Engineer: The target is a lipocalin-like domain-containing protein from Chryseobacterium, and the site mixes greasy side chains with hydroxyls and exposed backbone. A binder has to cover the former without leaving the latter short of hydrogen-bond partners. Ours is a nanobody, numbered sequentially along the chain rather than by an antibody scheme.

Target: MKKLLFTVFTVLSFIGCSNHDDENTQTTSNPVTTQYFHPPTWIQGKWQKDGTSLYKFTNDDFYTIAGSIETSYKSILQQGASLGATSSVPETISETVYEFTIKSGSTNAEYKFKKINSTKIEWVNYPYASTVGAFYLTKQ

Starting nanobody: QVQLVETGGGLVQPGGSLRLSCTASGFSVDKYPMTWYRQAPGKQRELVAVIQPIGGFKNYTDSVRGRFTISRDNTKNMVYLQMNSLKPEDTAVYYCNVYGGPSWGQGTQVTVSS

In silico complex, binder last:
């Protein structure tokens, strides 16, 4: 649970916070920074296929990795927000599934991962899965 | 079926320019990170550029930064690599790929020589 997390997550359609910007609560006079990603513990870490790193998850971020380049989606979405873009990351989280959609403007990027074991996950919506079969990643 | 086809390679003199094209079918290029890689004879395939689906953010390996530009045309489902100020070291077969995909096309040869 967390009433705050629920409120923040639904608040790209926010209701409550706009009515209660209470000046007497100095710690809450500024908006709370939006946390877009809430990766479950089982997916946190760096994931590779055949020696090639592809994804990294932290407790609050999702990265794509290409060679030596790591791209933080938290940073991308925060930079967009500072320029006035509206973004959200609806998530489905369970003991075995982490699914999320990065929504920014008219663009949606969907990711679905499934836990296979403590060191192995599946990238379920890998584009070639229907042709070459399931795409598995192993923990680095 | 998912396919990626590279075109636009050729022979060019040092300092010249080429534009490579990647035609994608079977998926939308705006939904996944798209990459260009290159492989020179006897060398490992190396990353050149990446474009993210969100925000159009682009990044490059250091050896091409400032000379190469990756871009995407969502209406044609294509990815491009504009290569300027070409050097003999850029000679390679160039491949586009959907992020992390194990399937590689034939690529397109770029040769930079006098």
């Amino acid at each position: 649970m967390k009433k705050l997390l629920f409120t923040v997550f639904t608040v790209l359609s926010f209701i409550g916070c706009s009515n209660h910007d209470d000046e007497n609560t100095q710690t809450t006079s500024n908006p709370v920074t939006t946390q877009y990603f809430h990766p479950p513990t089982w997916i946190q870490g760096k994931w590779q296929k055949d020696g090639t790193s592809l994804y990294k998850f932290t407790n609050d971020d999702f990265y794509t990795i290409a060679g030596s380049i790591e791209t933080s989606y938290k940073s991308i979405l925060q930079q967009g927000a500072s320029l006035g873009a509206t973004s959200s990351v609806p998530e489905t989280i369970s003991e075995t599934v982490y699914e999320f959609t990065i929504k920014s403007g008219s663009t949606n990027a969907e990711y679905k991962f499934k836990k296979i074991n403590s060191t192995k996950i599946e990238w379920v919506n890998y584009p070639y899965a229907s042709t070459v079969g399931a795409f598995y990643l192993t923990k680095q | 079926q998912v396919q990626l086809v590279e075109t636009g390679g050729g022979l060019v003199q040092p300092g010249g320019s080429l534009r490579l094209s990647c035609t994608a079918s079977g998926f939308s290029v705006d939904k996944y990170p798209m990459t260009w890689y290159r492989q020179a004879p006897g060398k490992q395939r190396e990353l050149v550029a990446v474009i993210q689906p969100i925000g159009g953010f682009k990044n490059y390996t250091d050896s091409v930064r400032g000379r190469f530009t990756i871009s995407r045309d969502n209406t044609k489902n294509m990815v491009y690599l504009q290569m300027n100020s070409l050097k003999p070291e850029d000679t390679a077969v160039y491949y586009c790929n959907v992020y992390g995909g194990p399937s590689w096309g034939q690529g397109t040869q770029v040769t930079v020589s006098s």

Analyst: All the structures here, and the effects on binding inferred from them, are computed rather than measured.

Engineer: Would the nanobody bind better or worse after Gln52Ser, in CDR2?

Analyst: Worse, by prediction. Gln52 hydrogen-bonds to the target's Thr64, Thr71 and Tyr73 and rests against the last two. Serine keeps only the bond to Tyr73, probably because it is too short to span those hydroxyls.

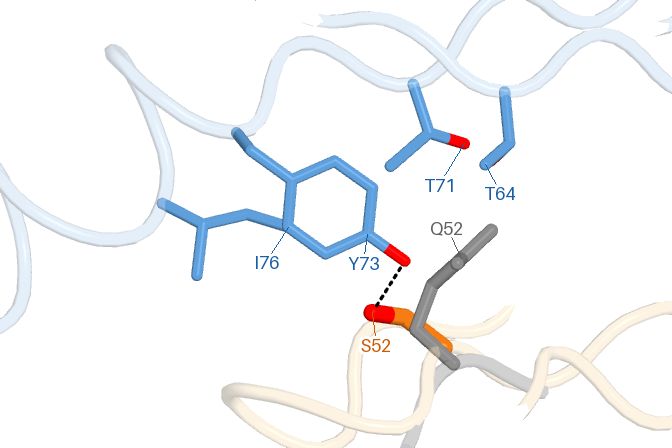
Gln52Ser, with the old side chain in gray, the new one in orange, and target residues Thr64, Thr71, Tyr73 and Ile76 in blue. Only one of the repeated predictions is pictured each time, with dashes for its possible hydrogen bonds; the text counts only contacts that most of the models share.

Engineer: What happens to affinity with Tyr32Arg/Pro33Tyr, in CDR1?

Analyst: Predicted affinity falls sharply. In the baseline, our best design so far, Tyr32 lies against the target's Trp123 and Pro127 and bonds to its Asn125 backbone, while Pro33 grazes target Thr64 and Tyr111. The mutant cannot be placed reliably, so no new contacts explain the loss, and neither edit can be singled out.

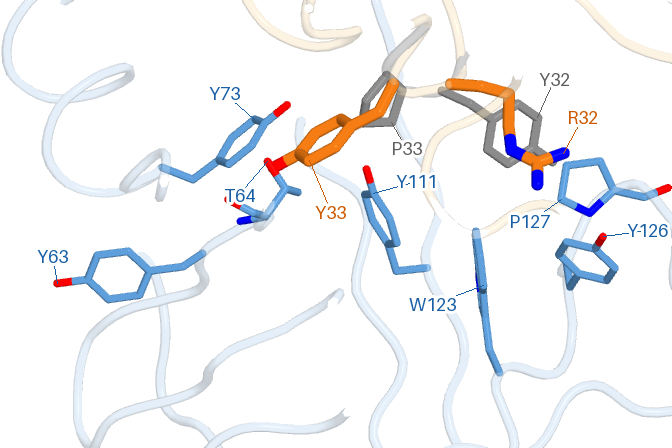
Tyr32Arg/Pro33Tyr laid onto the earlier design's pose, near target Thr64, Tyr111, Trp123 and Pro127.

Engineer: True or false: with Gln52Asp/Pro53Gly in CDR2, it no longer binds as well as the baseline.

Analyst: True, it is predicted to bind far less well. The edits replace Gln52, with its hydrogen bonds, and Pro53, which touches target Ala109. Burying a charge or loosening the loop could be costly, but the modelled complex is too uncertain to say.

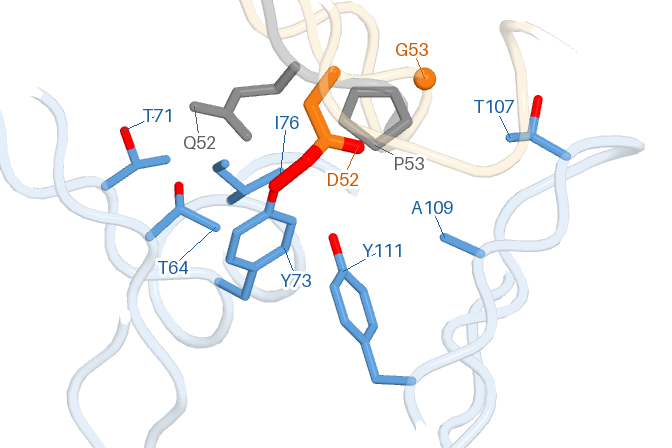
Gln52Asp/Pro53Gly, with target Thr64, Thr71, Tyr73 and Ala109.

Engineer: Does the Tyr32Glu/Ile54Met mutant bind less well than the baseline?

Analyst: No, it is expected to bind about as well. Glu32 keeps only target Pro127 among the tyrosine's partners. In CDR2, Met54 covers the target's Tyr73, Ile102, Ser104 and Thr107 as isoleucine does, though it misses Ala109. The binder's Pro102 moves from target Tyr126 to Val132, and contacts with target Asn108 and Gln79 disappear. Why these losses cost so little is unclear. The baseline stays.

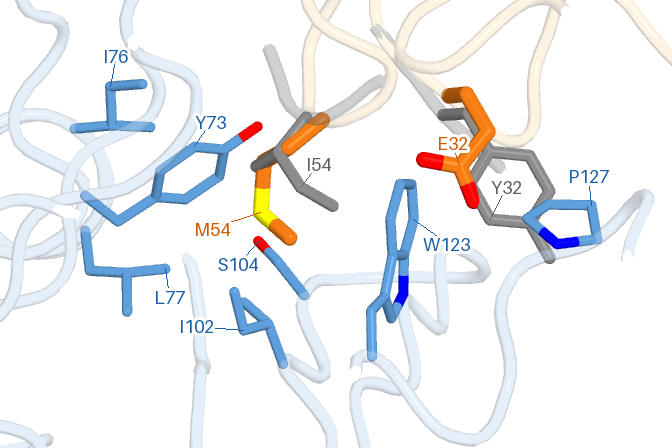
Tyr32Glu/Ile54Met, with target Tyr73, Ile102, Ser104, Trp123 and Pro127.

Engineer: Can I order Tyr99Trp, in CDR3, without worrying about losing binding?

Analyst: No, predicted binding drops. Tyr99 sits among the target's Leu54, Tyr55, Thr64, Ile65 and Ala66, bonding to the backbone of Leu54 and Ile65. Tryptophan keeps those neighbours and reaches target Trp123, but trades the backbone bonds for one to Tyr55. The larger ring may fit this recess less comfortably.

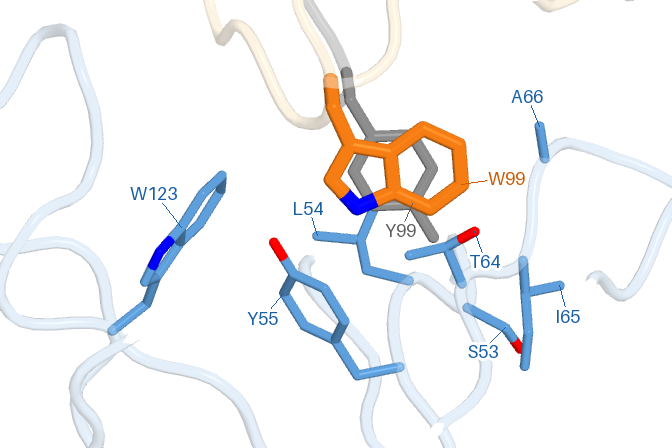
Tyr99Trp, with target Leu54, Tyr55, Thr64, Ile65, Ala66 and Trp123.

Engineer: Is binding better or worse after Gly55Phe, in CDR2?

Analyst: Better, in the prediction. Glycine has no lasting contact, whereas the phenyl ring lies across the target's Ile76, Leu77, Gly80, Ala85 and Ser104. Covering that largely nonpolar patch seems to outweigh Ile54 losing target Ser104 and Phe57 losing target Gln79. Phe55 joins the baseline.

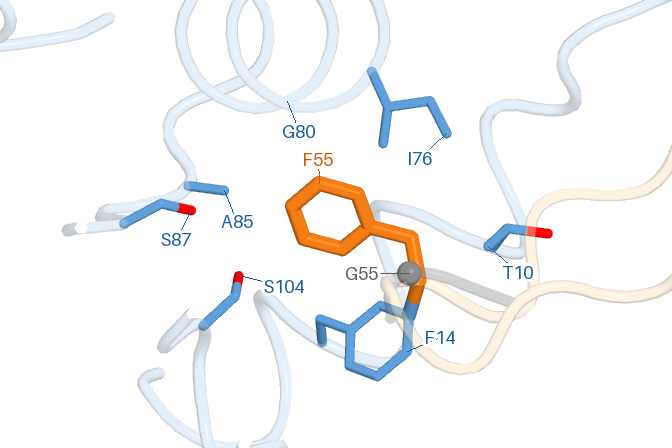
Gly55Phe, with the old binder laid onto the new pose, near target Ile76, Gly80, Ala85 and Ser104.

Engineer: What does Gln52Asn do to affinity?

Analyst: Computed affinity falls. The shorter amide bonds to target Thr64 but lets go of Thr71 and Tyr73, suggesting that reach matters in this version of the loop. The binder's Ile54 also leaves Tyr73, and its Gly100 loses a backbone bond to target Tyr126. A new bond from binder Lys31 to target Asn108 apparently cannot compensate.

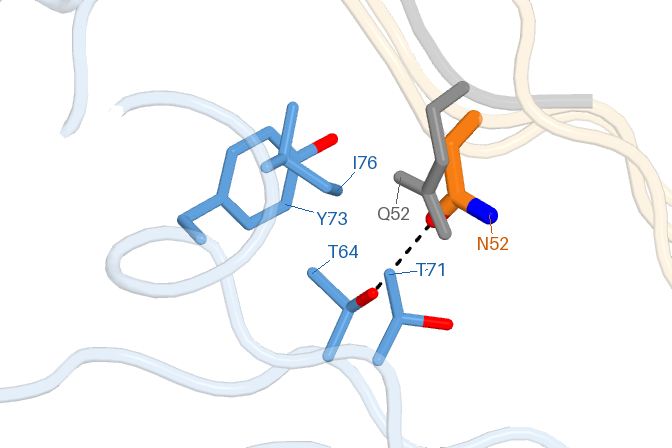
Gln52Asn, with target Thr64, Thr71, Tyr73 and Ile76.

Engineer: True or false: Phe57Ile/Gly101Asp, in CDR2 and CDR3, weakens binding.

Analyst: False, predicted binding is similar. Ile57 keeps target Ile76 and exchanges Thr71 for Phe6. Asp101 settles against the target's Tyr126 and Tyr128, which glycine only brushes, and bonds to Tyr126. However, the binder's Gly100 loses its bond to Tyr126 and its Pro102 leaves Tyr128. The trades may cancel, and neither edit is kept.

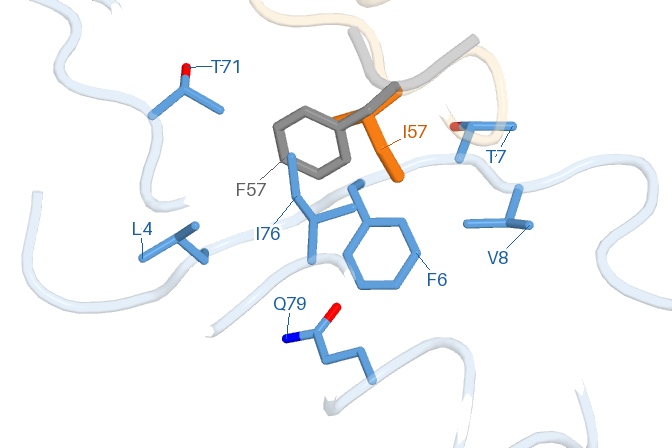
Phe57Ile, with target Phe6, Thr71, Ile76 and Gln79.

Engineer: Does the Phe55Tyr mutant bind less well than the baseline?

Analyst: No, about as well, as modelled. The ring covers the same patch and adds a hydrogen bond to target Ser104. That bond perhaps only repays the cost of taking the hydroxyl out of water. Phe55 stays.

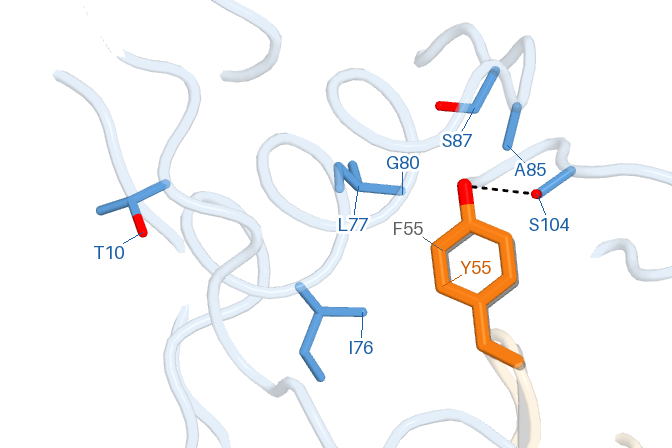
Phe55Tyr, with target Ile76, Leu77, Gly80, Ala85 and Ser104.

Engineer: Can I order Gln52Ile/Asn59Ala, both in CDR2, without risking binding?

Analyst: No, a large drop is predicted. Ile52 touches target Tyr73, but its side chain cannot hydrogen-bond, and the bond from binder Gly100 to target Tyr126 also goes. Ala59 meets target Ile69 as asparagine does. Stranded hydroxyls around Ile52 are a plausible cause, though the pair doesn't isolate it.

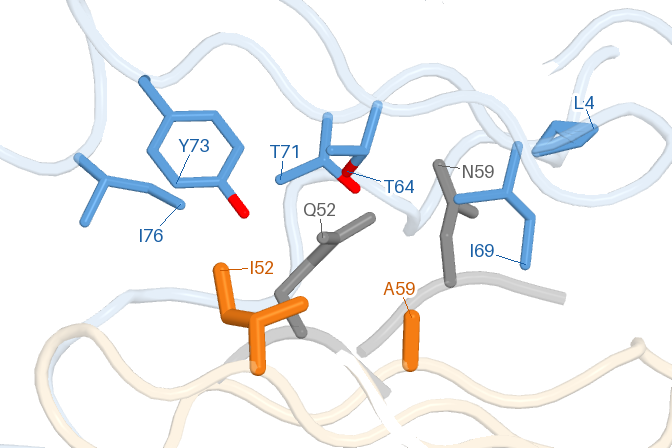
Gln52Ile/Asn59Ala, with target Thr64, Ile69, Thr71 and Tyr73.

Engineer: Would it bind better or worse with Phe27Glu/Asn59Arg?

Analyst: Worse, according to the prediction. Position 27, in CDR1, merely skims the target, at Tyr128 before and Pro127 after, and Arg59 retains the contact with target Ile69. The contacts don't explain this loss.

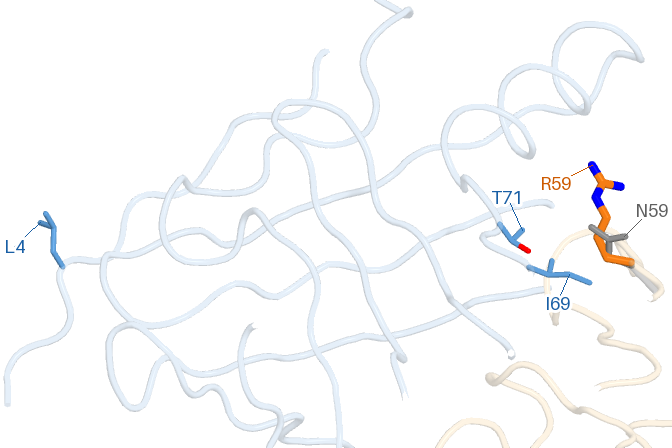
Asn59Arg, with target Leu4, Ile69 and Thr71.

Engineer: What happens to affinity when Pro53Ala/Ile54Tyr is introduced?

Analyst: Modelled affinity falls steeply. Ala53, like proline, makes only glancing contact. Ile54 nestles among the target's Tyr73, Ile76, Ile102 and Thr107, but Tyr54 lies on Ala109 and Tyr111 instead. The nanobody shifts, and its Gln52 loses hold of Tyr73. The ring may be too bulky for a spot that accepts isoleucine or methionine, although removing the proline could contribute.

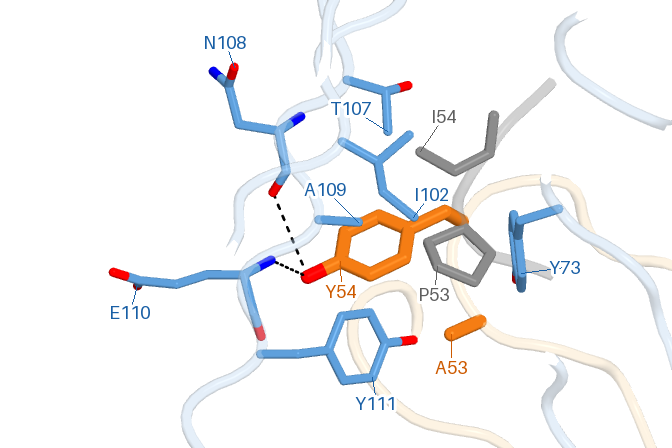
Pro53Ala/Ile54Tyr, with target Tyr73, Ile102, Thr107, Ala109 and Tyr111.

Engineer: True or false: with Pro53Glu/Gly101Tyr, binding falls short of the baseline.

Analyst: False, it is predicted to bind better. Glu53 hydrogen-bonds to the target's Tyr73 and Tyr111 and touches Ala109, while Tyr101 leans on target Tyr128. Tyrosine hydroxyls are good partners for a carboxylate, and aromatic rings pack well together, so either edit could be responsible. Both enter the baseline, even though Gln52 gives up its bond to target Thr71 and Ile54 leaves target Thr107.

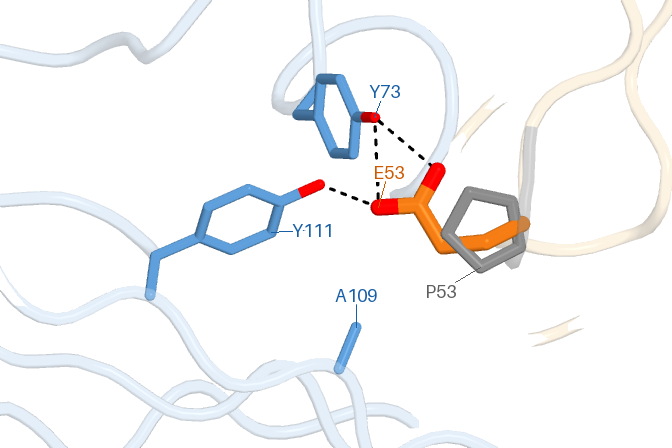
Pro53Glu, with target Tyr73, Ala109 and Tyr111.

Engineer: Does the Thr35Ile/Phe57Tyr mutant bind less well than that?

Analyst: No, expected binding is about the same. Either residue at 35, in CDR1, hardly reaches target Ala66. Tyr57 keeps target Ile76 while swapping Gln79 for Thr71, apparently an even trade. Neither edit is carried forward.

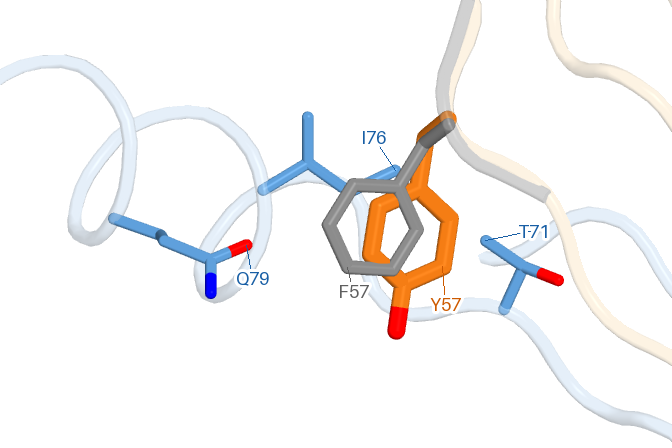
Phe57Tyr, with target Thr71, Ile76 and Gln79.

Engineer: Can I order Gln52Asn/Tyr99Phe without worrying about losing binding?

Analyst: Yes, binding is predicted to improve, and both edits are kept. Asn52 gives up the target's Thr64 and Thr71, but still bonds to Tyr73 and now nestles against it and Ile76. Phe99 loses the backbone bonds and target Ile65, stays on Leu54, Tyr55 and Thr64, and gains Trp123. Elsewhere, the binder's Pro33 and Val50 meet target Thr64 and Ile69 respectively, and its framework Tyr37 bonds to the target's Gly67 backbone, suggesting closer seating.

Gln52Asn alone is unfavorable on the earlier baseline. Phe99 may outweigh that cost, or asparagine may fit better beside Glu53, and this pair cannot separate the two.

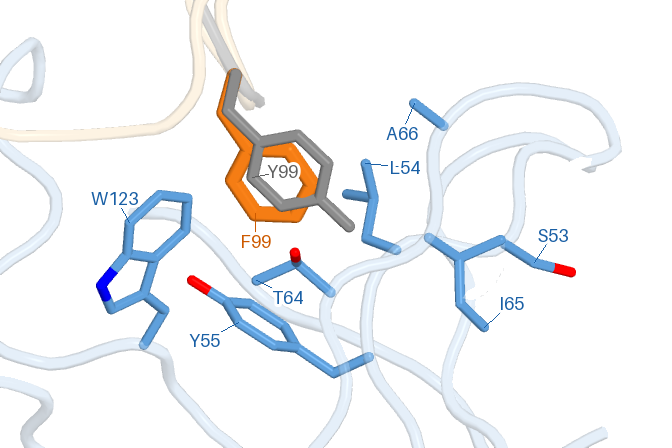
Tyr99Phe, with target Leu54, Tyr55, Thr64, Ile65 and Trp123.

Engineer: Which design comes out best overall?

Analyst: The one carrying Gln52Asn/Pro53Glu/Gly55Phe/Tyr99Phe/Gly101Tyr. It is predicted to bind far better than the start, with a confidently modelled interface.

Final nanobody: QVQLVETGGGLVQPGGSLRLSCTASGFSVDKYPMTWYRQAPGKQRELVAVINEIFGFKNYTDSVRGRFTISRDNTKNMVYLQMNSLKPEDTAVYYCNVFGYPSWGQGTQVTVSS

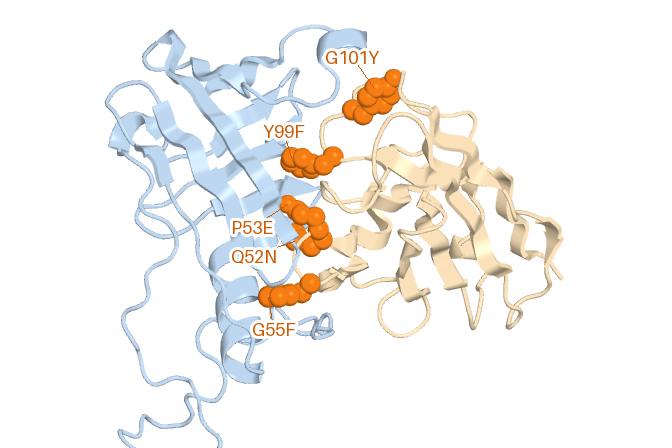
The whole final complex, with the target pale blue, the binder pale orange, and side chains that differ from the start as orange spheres.

Engineer: So what does this target want from a binder?

Analyst: The predictions favor an interface carried by CDR2 and CDR3. The clearest lesson is an aromatic ring at binder position 55, phenylalanine or tyrosine, over the target helix at Ile76, Leu77 and Gly80. Beside it, they favor isoleucine or methionine at 54 and hydrogen-bonding partners for target Tyr73: an amide at 52 and, as part of a paired edit, glutamate at 53. Position 57 appears to accept several hydrophobic side chains against target Ile76.

In CDR3, they favor a single six-membered ring at 99 against target Leu54 and Tyr55, and the best design also places Tyr101 on target Tyr128. In CDR1, Tyr32 covers target Trp123 and Pro127, though it seems replaceable in some combinations.

They disfavor serine at 52, tryptophan at 99, and asparagine at 52 without the accompanying edits. The largest predicted losses come from Tyr32Arg/Pro33Tyr, Gln52Asp/Pro53Gly, Gln52Ile/Asn59Ala and Pro53Ala/Ile54Tyr, with a smaller one from Phe27Glu/Asn59Arg. Those are combinations to avoid, since the share of each edit is unknown.